Substitutions in a nanobody against a winged helix-turn-helix protein

The surface this nanobody covers takes in the end of a helix, a tyrosine-bearing loop, a short piece of strand and the C-terminal tail of its target, a winged helix-turn-helix domain-containing protein. All structures and outcomes here are computed, and no affinity has been measured.

Target: MPRNRKTQTDIILELLEQGLKVNPQMALNRCGCFRLAAVIYDLRHKRGYDIKMNKVKSYTGNLYAEYELMPTA

Starting nanobody: QVQLVESGGGLVQAGDSLRVSCAGSGFLFNIANLGWFRQAPGKEREFVASINSGGSTDYADSVRGRFTISRDNAESMMYLQMNSLKPEDTAVYYCAATFLRLGGLFRPDDARYWGQGTQVTVSS

Backbone model:
């Protein structure tokens, strides 16, 4: 089996490292991820990344989560 | 695509100075923690110096006082100024980046991305 296949977690991490603010629609569009919060949990708790969550209001007035990678200095 | 590219290596004489550079692209350079490592023939890759996203530096004891790490976030560059070079400094020098907190020395296992390396050779 190839070792270098990218997981959804790896794709989301790369987006964060590029400076993108990742939301559920982007996660779905970019890698078919329906459970962004679970990916962020893994990044925070299994891999040690400092990721901030912001609540953002959509066109329809619904709140959604948006995530960005933070400096750890 | 994330890239780290070292440059500025070469052949120098003991006592000389040399500056090596690392250009970063494809990631948030300003929030990354950065470091220099080196690997001499037949030896494991070893820590040389680090500079975190806040600008705080750390050095291996063997280079402290002779080497200075710096970063230029506007240019996405990291530098290692190497003064009073010794033959023992002969190695391939690698830049490395991580987005994880540096709680102690920057270990090779902490690195997310590596450059290809630049050769520094110090003759007596």

Numbering runs sequentially along each chain, without an antibody scheme. Substitutions are always in the binder, and each trial is compared with the parent sequence, meaning the best design so far.

F99Y/L100V/R101N, placed in the starting sequence, shifts predicted binding sharply for the worse. In the parent's CDR3, Phe99 packs against the target's Glu17, Tyr49 and Leu69, Leu100 against Gly48 and Tyr49, and Arg101 hydrogen-bonds to Thr72. The variant has no reliable docked structure, so the blame cannot be divided.

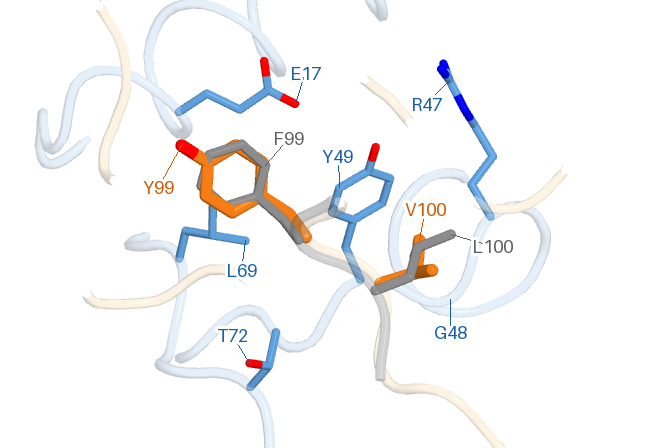
F99Y and L100V near the target's Glu17, Tyr49 and Leu69, with old side chains gray, new ones orange and target residues blue. Each close-up shows one of several predicted models, with close polar atoms joined by dashes; the description keeps to bonds found in a majority of the models.

Our model suggests that F27H/I31V/R101N greatly hinders recognition. In CDR1, Phe27 only grazes the target's Glu17 and Gln18, while Ile31 rests on Leu69 and Pro71. No placement is convincing afterward. R101N appears in both losses, but never alone, so it is only a suspect.

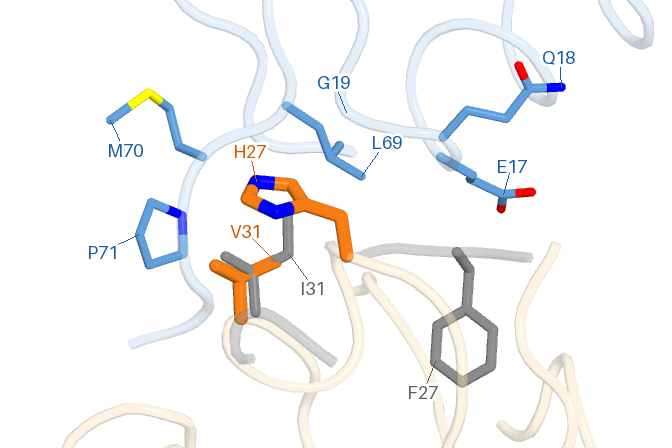
I31V and F27H near the target's Glu17, Gln18, Leu69 and Pro71.

For N52W, the computed verdict is a large loss. Asn52 in CDR2 just brushes the target's Ala73, and the variant cannot be docked with confidence. The bulky indole may not fit beside the tail.

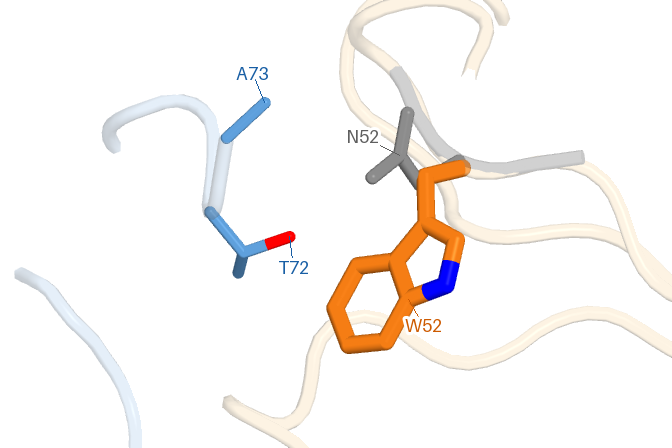
N52W beside the target's Thr72 and Ala73.

Where L28I/N33Q/S53K is made, predicted affinity falls steeply. The binder's Leu28 has a backbone hydrogen bond with the target's Glu17, while Asn33 and Ser53 bond to Thr72 and Ala73. Longer side chains could overshoot the tail, but no dependable structure emerges to show it.

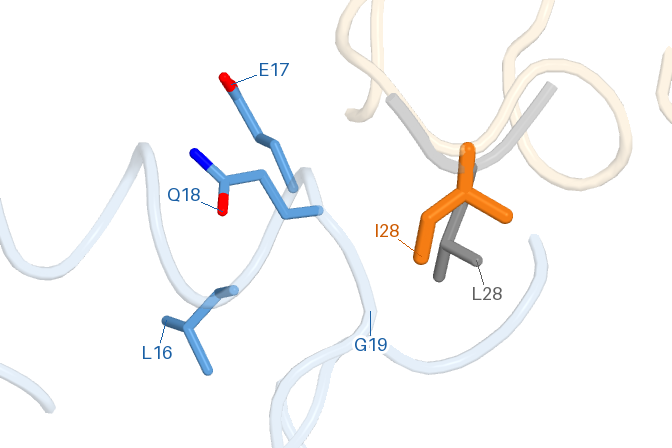
L28I near the target's Glu17, Gln18 and Gly19.

S53W shifts predicted binding favorably and enters the parent sequence. The CDR2 serine's hydrogen bond to the target's Ala73 backbone gives way to one with the Thr72 backbone, and the indole packs on Pro71. Aromatic rings pair well with proline, which may explain the gain. The binder's Ile31 also reaches the target's Met70.

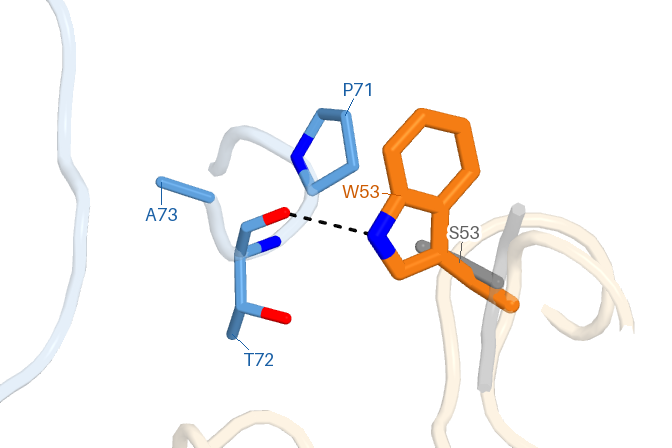
S53W beside the target's Pro71, Thr72 and Ala73.

The model suggests that L28D strongly hinders recognition. Aspartate keeps leucine's backbone bond to the target's Glu17 and its packing on Gln18 and Gly19. Elsewhere, the binder's Trp53 gains packing on Thr72, but Ile31 loses Met70, Asn33 its bond to Thr72, and Arg112 its contact with Leu13. The cost seems to come from a wider shift in this parent, which stays unchanged.

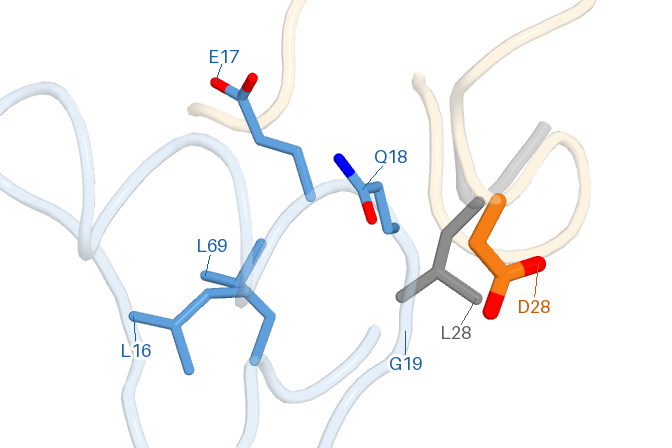
L28D near the target's Glu17, Gln18 and Gly19.

With L105P, the predicted verdict is a loss. Neither residue at this CDR3 position steadily touches the target, and the binder's Arg101 even gains contact with Ala73. The contacts do not explain the result, though proline may constrain the loop.

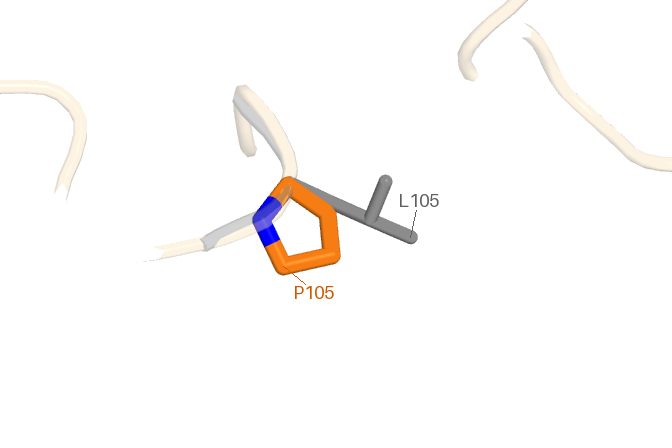
L105P, with no target residue close enough to draw.

Where L28D/N30R/W53S/R101K is made, modelled affinity climbs, and this becomes the parent sequence. The binder's Arg101 only packed on the target's Thr72, whereas Lys101 adds a salt bridge to Asp50. The restored Ser53 trades Pro71 packing for hydrogen bonds with Thr72 and Ala73. The backbones of the binder's Ile31 and Asn33 now bond to Thr72, although the Met70 contact and Asn33's earlier bond go.

The binder's Asp28 keeps leucine's contacts, and position 30 still has no steady partner. The salt bridge and tail bonds are plausible contributors, but none is isolated. L28D, costly alone, is evidently tolerated in this company.

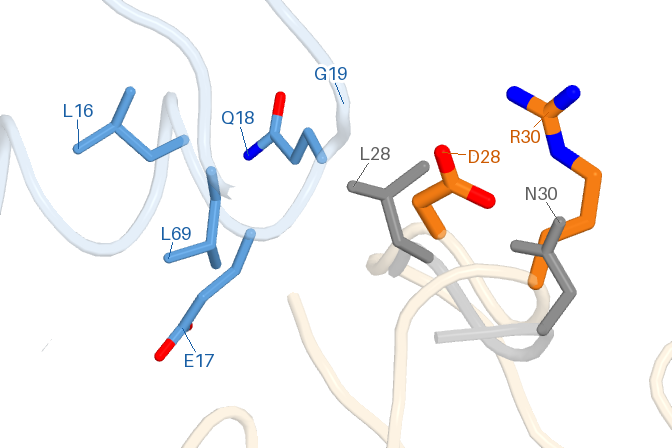
L28D and N30R, with the target's Glu17, Gln18 and Gly19.

F99L, placed in this parent, shifts predicted binding very unfavorably. Leucine still touches the target's Glu17, Tyr49 and Leu69, yet the binder's Asp28 loses Gln18, Ser53 a bond to Thr72, and Arg112 its packing on Leu13. The flat phenyl ring probably sets the spacing for the surrounding loops.

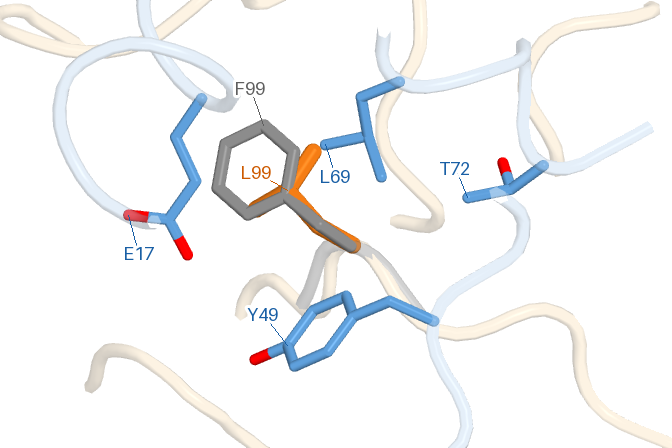
F99L among the target's Glu17, Tyr49 and Leu69.

Our model suggests that I31T/N33H/N52D/F99L severely hinders recognition, with no credible complex. Threonine puts a polar group where Ile31 meets the target's nonpolar Leu69 and Pro71, and positions 33 and 52 border Thr72 and Ala73. F99L is already costly alone, so little can be learned about the others.

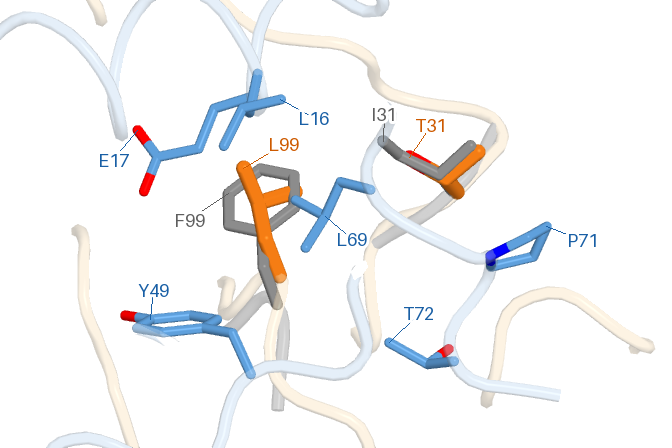
I31T and F99L, overlaid on the parent's pose, near the target's Tyr49, Leu69 and Pro71.

For N52L/L100N/R112H/Y113L, the computed verdict is a heavy loss, and the placement is uncertain. The parent's Arg112 forms a salt bridge with the target's Glu17, and Tyr113 hydrogen-bonds to it. Both partners are replaced, along with residues that pack on Ala73 and Tyr49, so several causes are possible.

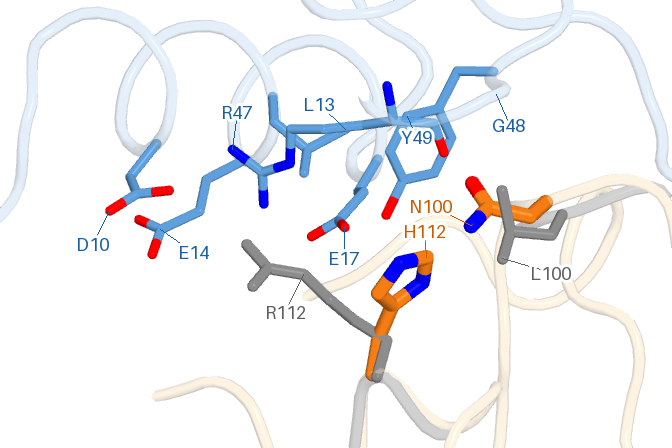
R112H and L100N, overlaid on the parent's pose, near the target's Leu13, Glu17 and Tyr49.

Where N52D/L100I/D110E is made, predicted affinity slips. The binder's Asp52 still packs on the target's Ala73, and position 110 remains without steady contact. Ile100 keeps Tyr49 but misses Gly48, perhaps because it branches closer to the backbone. The binder's Ile31 and Asn33 also lose their hold on Thr72.

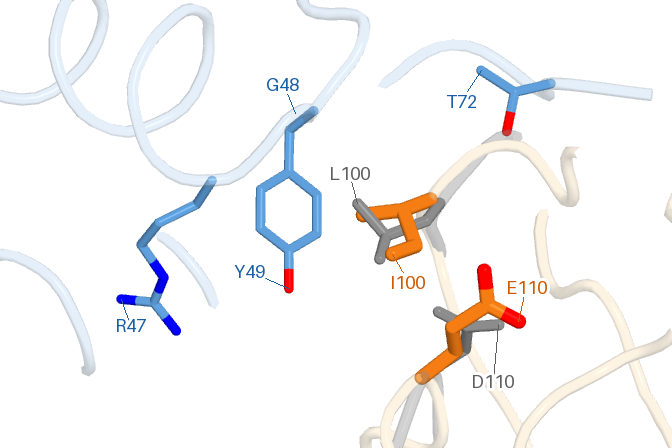
L100I and D110E, with the target's Gly48, Tyr49 and Thr72.

D109E leaves predicted binding about where it was and is not kept. This CDR3 position has no steady target contact either way, and the charge is conserved.

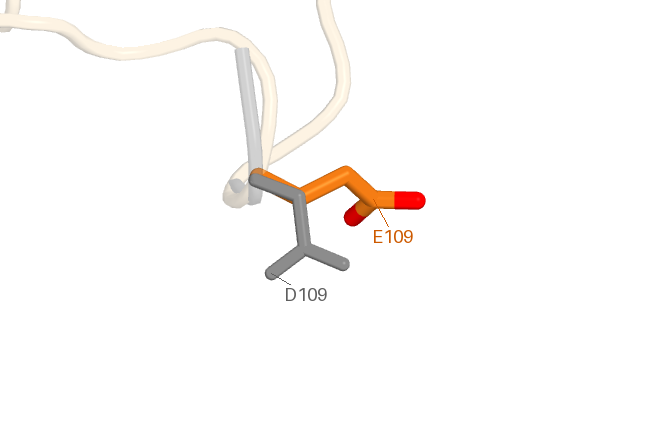
D109E, with no target residue within drawing range.

The model suggests that N33T/N52D/G103P enhances recognition, making it the new parent sequence. The binder's Thr33 keeps asparagine's backbone bond and packing with the target's Thr72 and adds another hydrogen bond, which suits a short hydroxyl side chain. Asp52 stays on Ala73, and the binder's Phe27 now packs on Glu17. Pro103 has no steady contact but might stiffen CDR3. The credit belongs to the group.

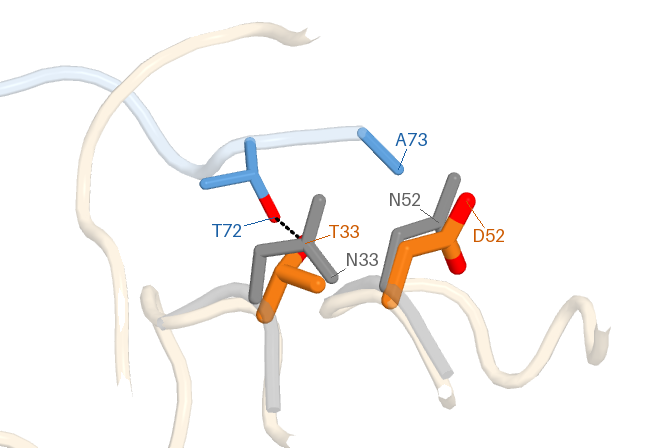
N33T and N52D beside the target's Thr72 and Ala73.

With F27Y/G54R/L100P, the predicted verdict is a large loss, with no trustworthy structure. The parent's Phe27 lies on the target's Glu17, Gly54 skims Ala73, and Leu100 covers Gly48 and Tyr49. Proline could distort CDR3, or arginine could crowd the tail.

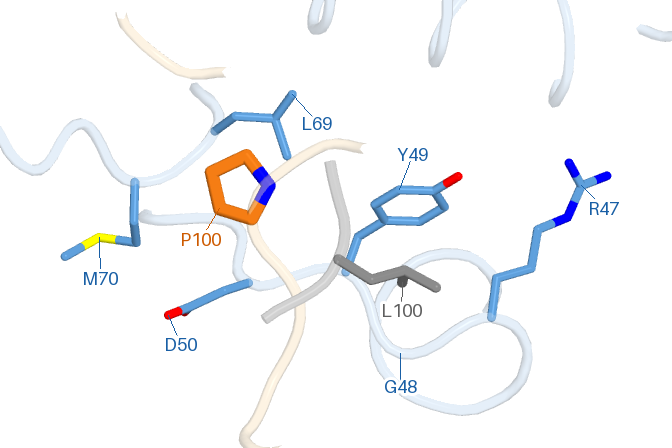
L100P near the target's Gly48 and Tyr49.

Where R112H is made, expected affinity drops sharply. Arginine packs on the target's Leu13 and pairs with Glu17, despite the nearby positive Arg47. Histidine instead packs on and hydrogen-bonds to Tyr49, while the binder's Lys101 gains a bond to the Pro71 backbone. These apparently cannot replace arginine's reach and charge.

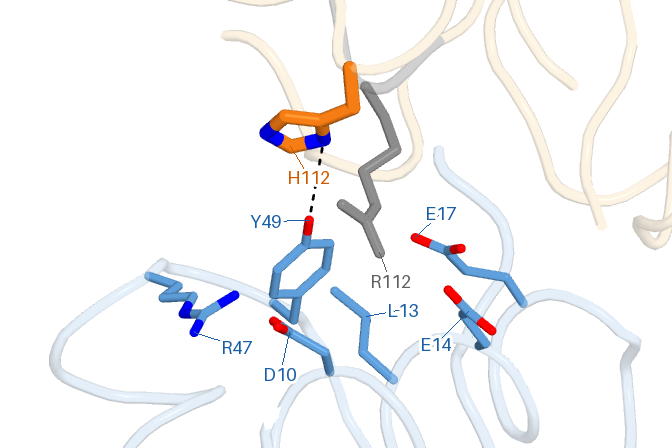
R112H near the target's Leu13, Glu17, Arg47 and Tyr49.

D52N/S53M/F99T/R112L shifts predicted binding far in the unfavorable direction, leaving no reliable complex. Besides reverting position 52, it removes the serine hydroxyl facing the target's tail, the ring against Tyr49 and the charge paired with Glu17. The last two changes echo earlier single-substitution losses.

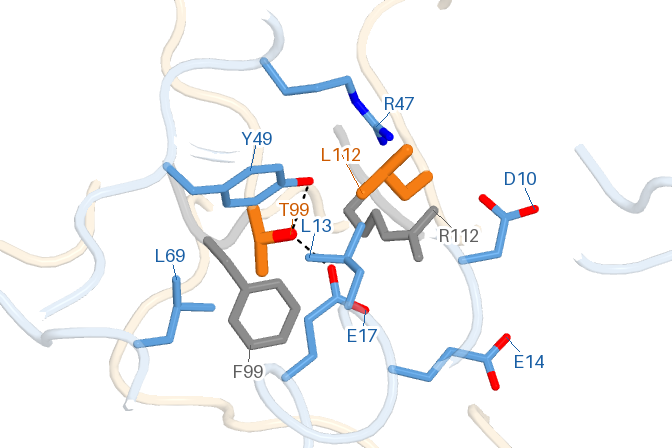
R112L and F99T near the target's Leu13, Glu17, Tyr49 and Leu69.

Our model suggests that F27Y/I31F/D52E/F99W greatly hinders recognition. Each substitution enlarges a residue already packed against the target, at Glu17, Tyr49, Leu69, Pro71 or Ala73. Crowding is a reasonable guess, but there is no confident structure to check.

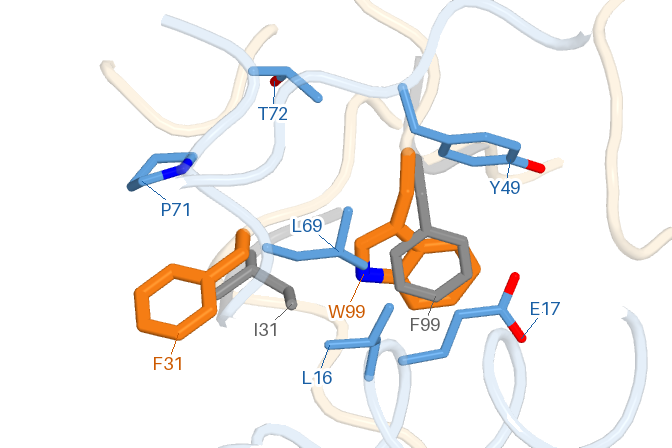
I31F and F99W near the target's Tyr49, Leu69 and Pro71.

The best design overall carries L28D/N30R/N33T/N52D/R101K/G103P. It is predicted to bind far better than the start, with a confidently modelled interface.

Final nanobody: QVQLVESGGGLVQAGDSLRVSCAGSGFDFRIATLGWFRQAPGKEREFVASIDSGGSTDYADSVRGRFTISRDNAESMMYLQMNSLKPEDTAVYYCAATFLKLPGLFRPDDARYWGQGTQVTVSS

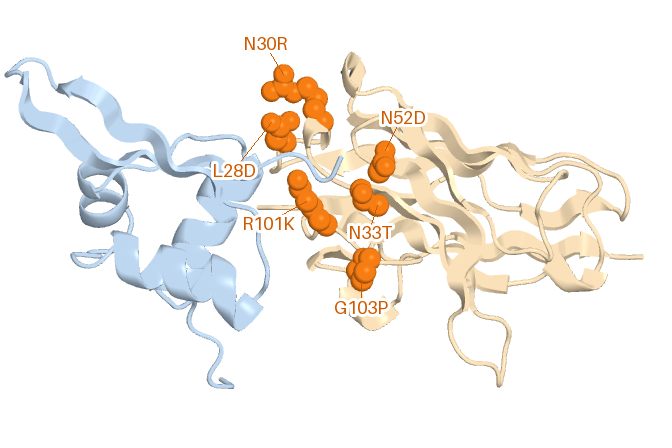
The final complex, with the target pale blue, the binder pale orange and side chains that differ from the start as orange spheres.

On the target's helix, the predictions favor surrounding Glu17 with a salt bridge from the binder's Arg112, a hydrogen bond from Tyr113, packing from Phe27 and a backbone bond from position 28. For the target's nonpolar patch around Tyr49, Leu69 and Pro71, they favor the binder's Phe99, Leu100 and Ile31, with Lys101 reaching the neighboring Asp50. Along the target's Thr72 and Ala73, they favor small hydrogen-bonding residues such as the binder's Thr33 and Ser53, although tryptophan at 53 helps in the starting sequence. The clearest things to avoid are shrinking Phe99, giving up arginine at 112 and putting a bulky ring at 52. Proline at 105 is also disfavored, and aspartate at 28 fares well only alongside other substitutions.